# Shaping a nanobody against a Vibrio DUF1488 protein

A phenylalanine stands among acidic residues on a helical stretch of the target, a DUF1488 domain-containing protein from Vibrio. The binder facing it is a 117-residue nanobody, numbered sequentially along its chain rather than by an antibody scheme. Every structure and outcome here is computed, not measured in a lab.

Target sequence: MNQSVLFSDMKTWDEQRQSIYFTAQQGGALIDCWINKAGLEALSQKPVLDGPQAIQRFEECRFDIEDLAQEQIEDEAYNEAGEIEVIISLA

Starting nanobody: QVQLVESGGGLVQAGGSLRLSCAASGITFSLYSLAWYRQDPGKQRALVARIGLFGRTEYDDSVKGRFTISRDNAKNTVHLQMNSLKPEDTAVYYCNAKTSPGDIEYWGQGTQVTVSS

Each round makes substitutions in the binder and compares the variant with the baseline, the best design so far.

## Round 1: phenylalanine 54 to arginine, arginine 56 to glycine, threonine 57 to isoleucine, proline 101 to leucine

Q: Does this variant represent an improvement in predicted binding?

A: No, a large regression, with no reliable pose. In the baseline's CDR2 loop, Phe54 lies against target Asp67, Leu68 and Glu71, Arg56 forms a salt bridge with target Glu66, and Thr57 grazes target Phe63. In CDR3, Pro101 meets target Ala42, Leu43 and Leu90. With so much changed, no single substitution can be blamed.

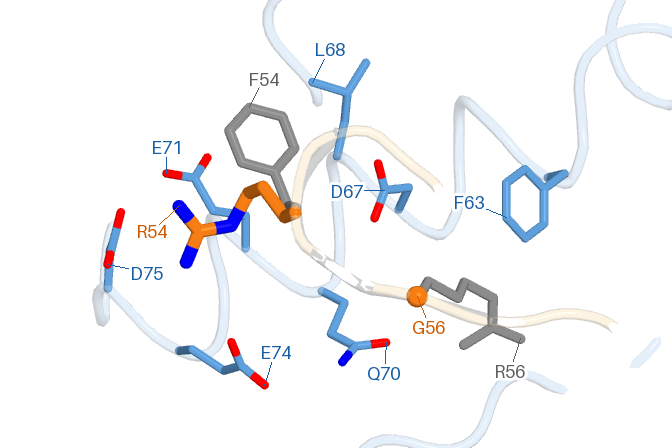
Phenylalanine 54 to arginine and arginine 56 to glycine, overlaid on the baseline pose near target Phe63, Asp67 and Leu68, with old side chains gray, new ones orange and target residues blue. Throughout, dashed lines are the polar contacts of just the one model drawn; only those that persist from model to model count as bonds in the text.

## Round 2: leucine 53 to methionine

Q: Is predicted binding lost with leucine 53 to methionine?

A: No, it's preserved, and the baseline stays. Both residues hydrogen-bond to target Asp67 through the backbone, which probably explains why the side chain can vary.

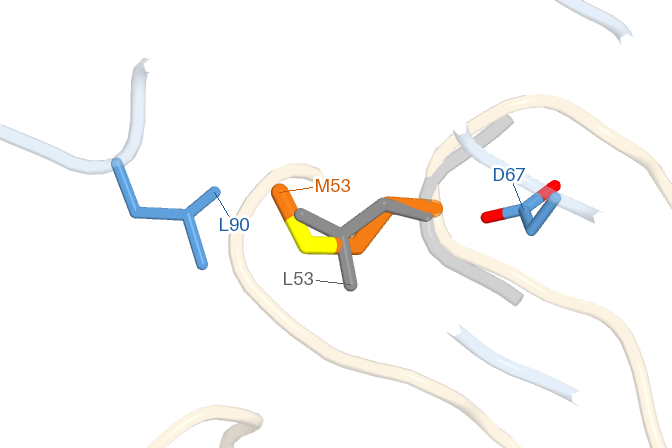
Leucine 53 to methionine, with target Asp67 and Leu90.

## Round 3: arginine 56 to phenylalanine

Q: If you tried arginine 56 to phenylalanine, what would you expect for binding?

A: A steep predicted decline, leaving the pose uncertain. Besides bridging to target Glu66, Arg56 hydrogen-bonds to target Asp67 and Gln70 and rests against Phe7 and Phe63. A ring might suit those aromatic neighbors, but it lacks the positive charge this acidic patch appears to need.

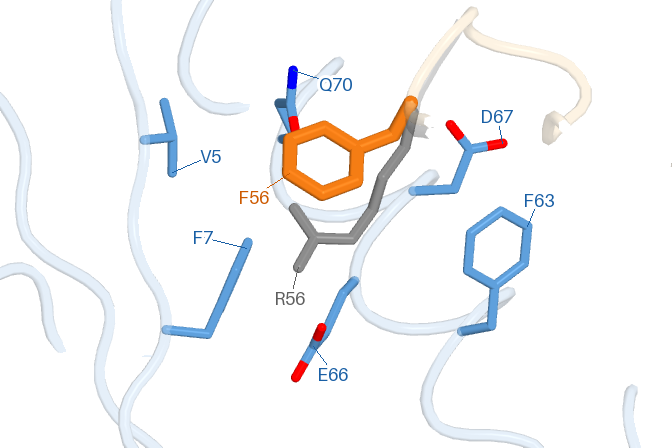
Arginine 56 to phenylalanine, overlaid on the baseline pose near target Phe7, Phe63 and Glu66.

## Round 4: serine 33 to glycine, phenylalanine 54 to tryptophan, glycine 55 to proline, glutamate 58 to glutamine

Q: Is this combination an upgrade?

A: No, a major predicted downgrade, without a dependable pose. In the baseline, binder Ser33 skims target Phe63 and Asp64, and binder Glu58 leans on Phe63. A bulkier ring at 54 and a rigid proline at 55 could distort CDR2 beside target Asp67, though the effects cannot be separated.

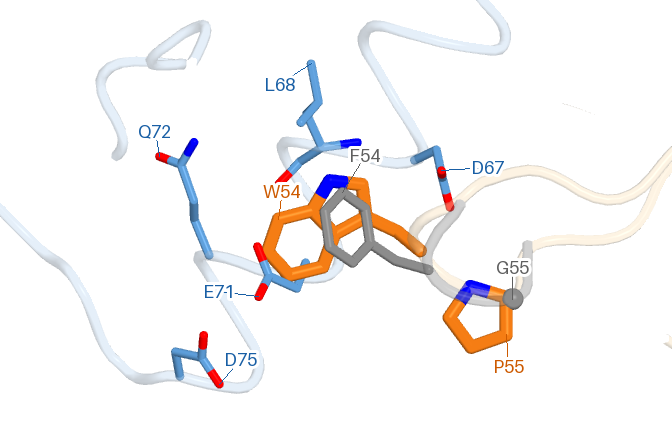
Phenylalanine 54 to tryptophan and glycine 55 to proline, overlaid on the baseline pose near target Asp67, Leu68 and Glu71.

## Round 5: arginine 50 to threonine

Q: True or false: arginine 50 to threonine would cost some predicted binding.

A: False; it is retained, and the baseline is unchanged. The shorter CDR2 side chain gives up its contact with target Phe63, and the pose shifts. Binder Leu53 moves its backbone hydrogen bond from target Asp67 to Asp64, while binder Phe54 trades target Glu71 and its bond to Asp67 for Leu43. Gains and losses seem to cancel.

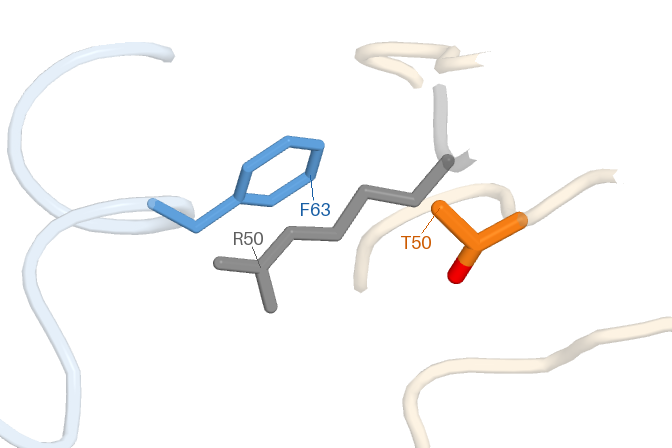
Arginine 50 to threonine, with target Phe63.

## Round 6: serine 33 to methionine

Q: Does serine 33 to methionine improve modelled binding?

A: No; it is neither better nor worse, so Ser33 stays. In CDR1, methionine presses against target Phe63, which serine only brushes. That extra nonpolar contact apparently adds little.

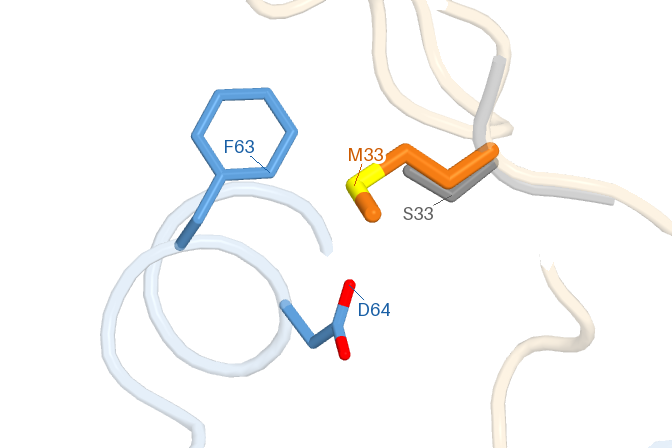
Serine 33 to methionine, with target Phe63 and Asp64.

## Round 7: proline 101 to serine

Q: Is predicted binding lost with proline 101 to serine?

A: No, it's gained, and this becomes the baseline. Proline lies against target Ala42, Leu43 and Leu90, whereas serine meets the polar Ser44 and Glu60. As the pose shifts, binder Leu53 bonds to target Asp64 instead of Asp67, and binder Phe54 leaves Asp67 and reaches target Leu43.

A small, polar, more flexible residue may let CDR3 settle better. The CDR2 movement alone is unlikely to explain the gain, since a similar shift in round 5 brings none.

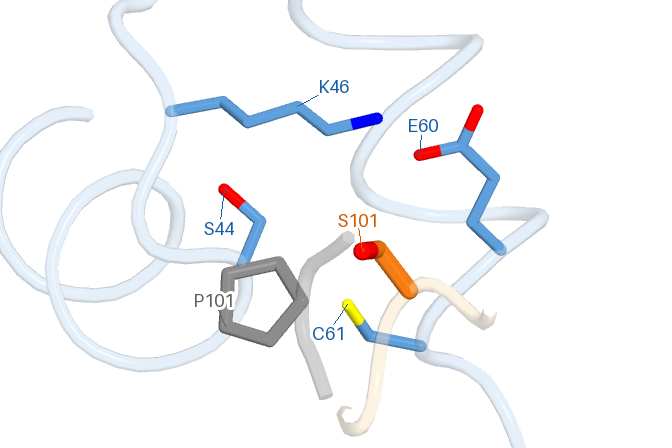
Proline 101 to serine, with the old binder overlaid on the new pose near target Ser44 and Glu60.

## Round 8: leucine 53 to isoleucine

Q: What would you anticipate from leucine 53 to isoleucine?

A: Essentially no change in predicted binding, so leucine remains. Both residues sit against target Asp64 and bond to it through the backbone. Similar nonpolar side chains seem interchangeable here.

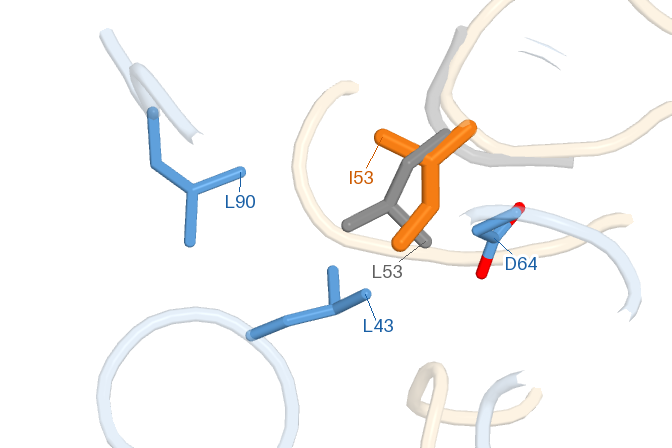
Leucine 53 to isoleucine, with target Leu43, Asp64 and Leu90.

## Round 9: leucine 31 to isoleucine, arginine 50 to isoleucine, leucine 53 to lysine, arginine 56 to isoleucine

Q: Is this set of substitutions an upgrade?

A: No, a severe predicted downgrade, and no convincing pose emerges. In the baseline, binder Leu31 touches target Leu90, Arg50 touches target Phe63, and Leu53 touches target Asp64. Losing the salt bridge from Arg56 to target Glu66 is a plausible cause, given round 3, but is not isolated here.

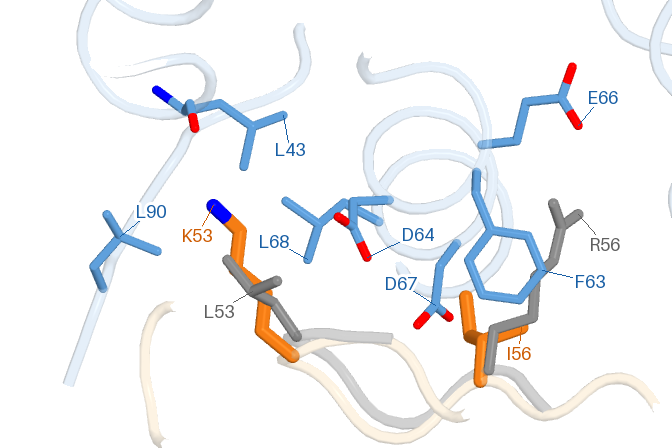
Arginine 56 to isoleucine and leucine 53 to lysine, overlaid on the baseline pose near target Phe63, Asp64 and Glu66.

## Round 10: glycine 52 to tyrosine, glycine 55 to glutamate, arginine 56 to tyrosine, serine 100 to tryptophan

Q: True or false: these substitutions would cost some predicted binding.

A: True, a great deal, and the pose becomes unreliable. Large rings replace binder Gly52, close to target Phe63, and binder Ser100, which fits against target Leu43 and Cys61 and hydrogen-bonds to Asp64. The binder also loses Arg56 and gains an acid beside target Asp67. Crowding and charge repulsion could both contribute.

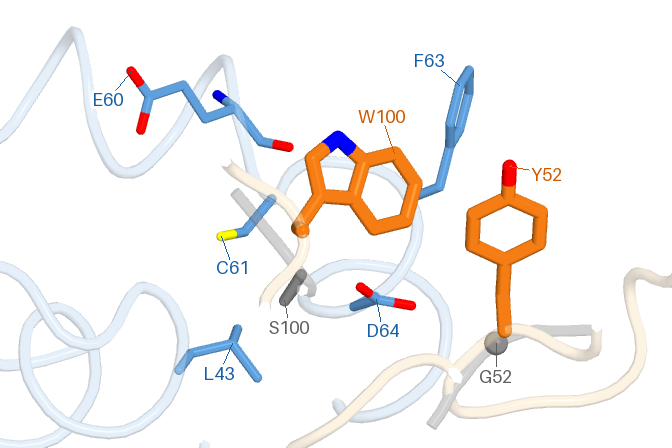
Serine 100 to tryptophan and glycine 52 to tyrosine, with target Leu43, Cys61, Phe63 and Asp64.

## Round 11: phenylalanine 54 to methionine

Q: Does phenylalanine 54 to methionine represent an improvement in predicted binding?

A: No, a large regression. The ring nestles among target Leu43, Asp64, Leu68 and Leu90, while methionine lies against Asp67, Leu68 and Glu71, as the starting Phe54 does. Binder Ser101 also loses target Glu60, and binder Asp103 loses target Lys46. A flexible chain seems unable to anchor the baseline arrangement.

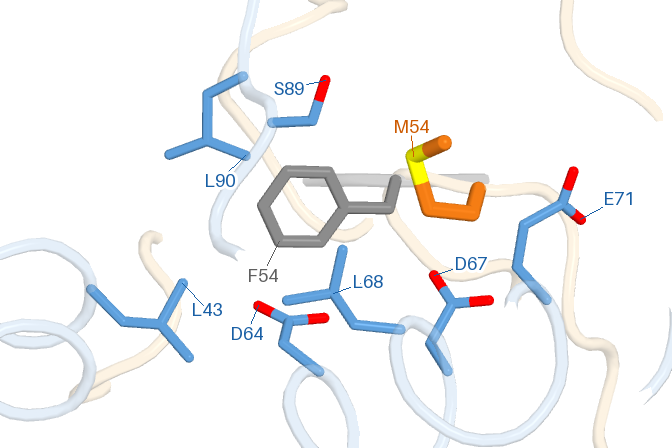
Phenylalanine 54 to methionine, with target Leu43, Leu68, Glu71 and Leu90.

## Round 12: leucine 31 to threonine, arginine 50 to lysine, arginine 56 to proline, serine 101 to tyrosine

Q: Is predicted binding lost with this combination?

A: Yes, it declines sharply, with no trustworthy pose. Proline at 56 can neither pair with target Glu66 nor donate a backbone hydrogen bond, and tyrosine at 101 may crowd target Ser44 and Glu60. The changes facing target Leu90 and Phe63 could also matter.

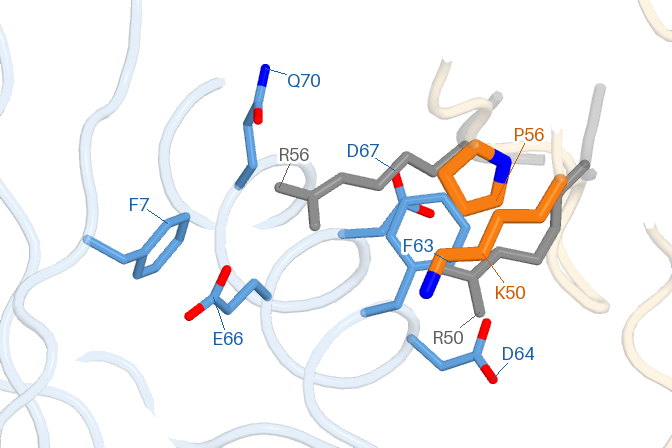
Arginine 56 to proline and arginine 50 to lysine, with target Phe63, Glu66 and Asp67.

## Round 13: phenylalanine 54 to leucine

Q: If you tried phenylalanine 54 to leucine, what would you anticipate?

A: A large decline in predicted binding, with the placement in doubt. Leucine is nonpolar, like target Leu43, Leu68 and Leu90, but that alone seems insufficient. The ring's size and flat shape probably count.

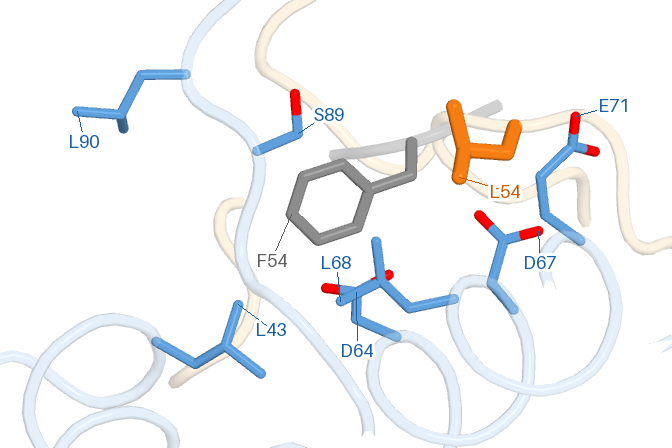
Phenylalanine 54 to leucine, with target Leu43, Leu68 and Leu90.

## Round 14: phenylalanine 54 to asparagine

Q: Is phenylalanine 54 to asparagine an upgrade?

A: No, a major predicted downgrade, yielding no reliable pose. A small polar amide probably leaves the space among the target's leucines poorly filled.

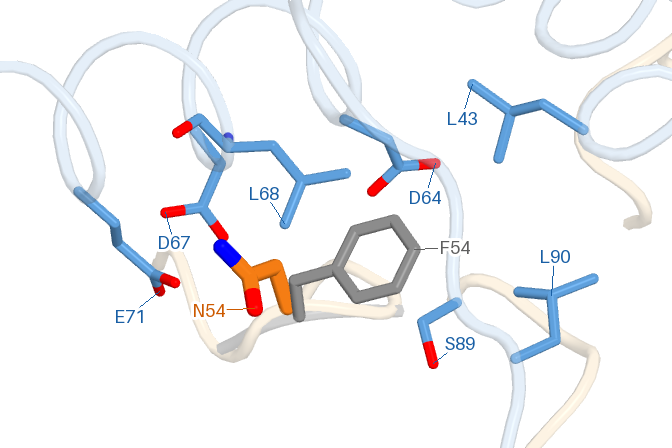
Phenylalanine 54 to asparagine, overlaid on the baseline pose near target Leu43, Leu68 and Leu90.

## Round 15: glycine 55 to alanine

Q: True or false: glycine 55 to alanine would cost some predicted binding.

A: True, the loss is large and the pose uncertain. The Gly55 backbone hydrogen-bonds to target Asp67. Even a methyl group may crowd this spot or disfavor a turn that glycine makes easily.

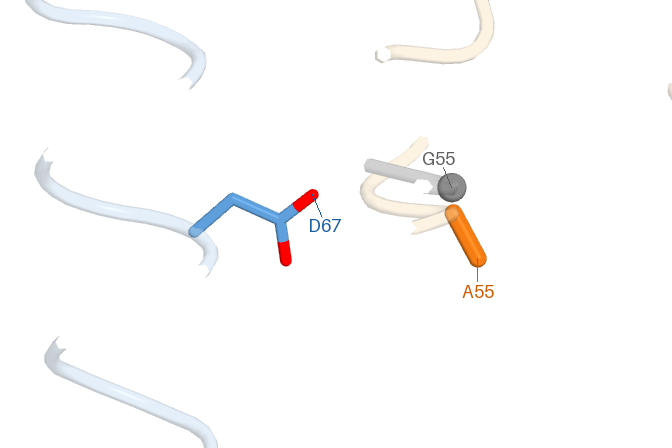
Glycine 55 to alanine, with target Asp67.

## Round 16: leucine 31 to proline

Q: Does leucine 31 to proline improve modelled binding?

A: No, it falls far below the baseline. Leucine rests on target Leu90, whereas proline makes no lasting contact. That loss seems too small to explain the drop, so proline may also distort CDR1.

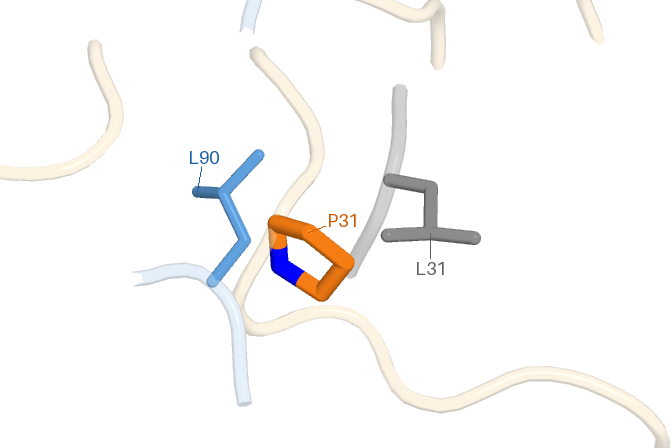
Leucine 31 to proline, with target Leu90.

## Round 17: glycine 55 to proline

Q: Is predicted binding lost with glycine 55 to proline?

A: Yes, heavily, and no clear pose remains. Proline has no backbone NH to offer target Asp67 and restricts the turn. As with alanine, the loop appears to need glycine's freedom.

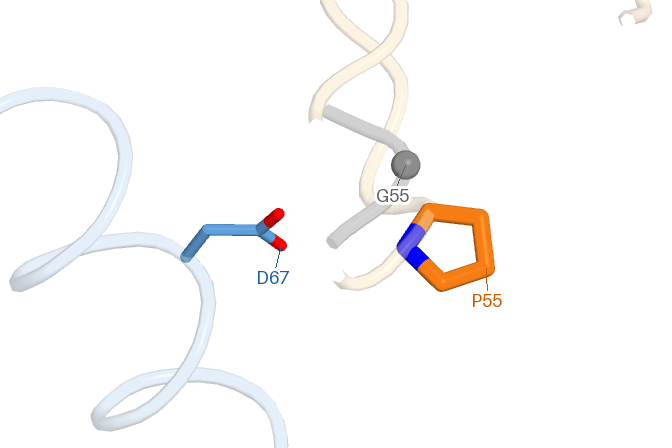
Glycine 55 to proline, with target Asp67.

## Round 18: leucine 34 to methionine

Q: What would you anticipate from leucine 34 to methionine?

A: An improvement in predicted binding, making this the baseline. Neither CDR1 residue consistently touches the target, so contacts don't explain the gain. Packing within the nanobody may be responsible.

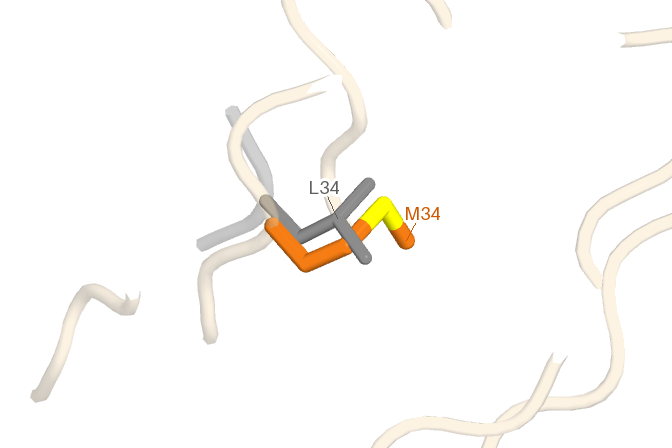
Leucine 34 to methionine, with no target residue close enough to draw.

## Round 19: leucine 31 to arginine, arginine 50 to isoleucine, leucine 53 to isoleucine, isoleucine 104 to leucine

Q: Is this combination an upgrade?

A: Yes, a predicted upgrade, and all four substitutions are kept. Binder Leu31 has no stable contact in this baseline, while arginine lightly brushes target Gln45, Leu90 and Ala91. Ile50 keeps the contact with target Phe63, and Ile53 keeps those with target Asp64. Position 104 in CDR3 makes no lasting contact either way. These small differences don't clearly explain the gain, and no one substitution can take the credit.

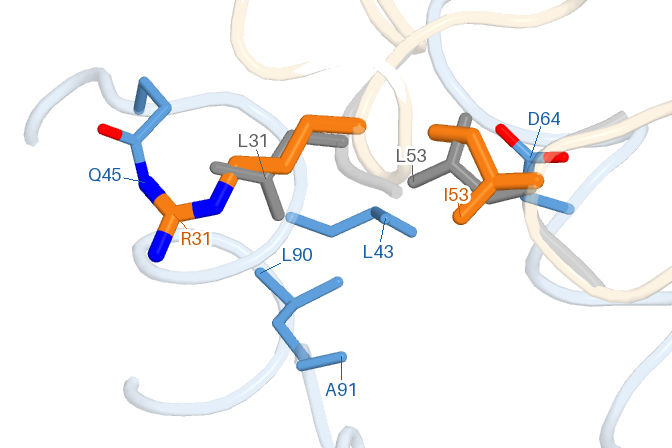
Leucine 53 to isoleucine and leucine 31 to arginine, with target Gln45, Asp64, Leu90 and Ala91.

## The resulting design

The round 19 variant is the best overall. It carries Arg31, Met34, Ile50, Ile53, Ser101 and Leu104, has a confidently modelled interface, and is predicted to bind far better than the start.

Final nanobody: QVQLVESGGGLVQAGGSLRLSCAASGITFSRYSMAWYRQDPGKQRALVAIIGIFGRTEYDDSVKGRFTISRDNAKNTVHLQMNSLKPEDTAVYYCNAKTSSGDLEYWGQGTQVTVSS

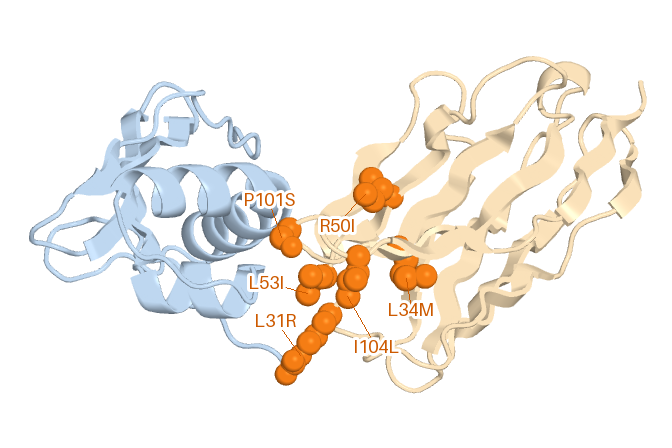
The whole final complex, with the target pale blue, the binder pale orange and side chains that differ from the start as orange spheres.

## What this target wants from a binder

The predictions favor an interface built on three neighboring CDR2 residues. Phe54 supplies a ring among target Leu43, Leu68 and Leu90. Gly55 allows a backbone hydrogen bond to target Asp67. Arg56 pairs its charge with target Glu66 while lying against Phe63 and bonding to that residue's backbone.

Around this core, binder Ile50 and Glu58 also contact target Phe63, and position 53 accepts leucine, isoleucine or methionine. In CDR3, the models favor small polar residues, with Ser100 bonding to target Asp64 and Ser101 beside target Ser44 and Glu60. Binder Asp103 adds a salt bridge to target Lys46. Methionine is preferred to leucine at 34, despite making no steady contact.

The predictions argue against smaller or non-aromatic residues at 54, side chains at 55, loss of the arginine at 56 and proline at 31. Bulky rings at 52, 100 and 101 are also suspect, though they appear only alongside other substitutions.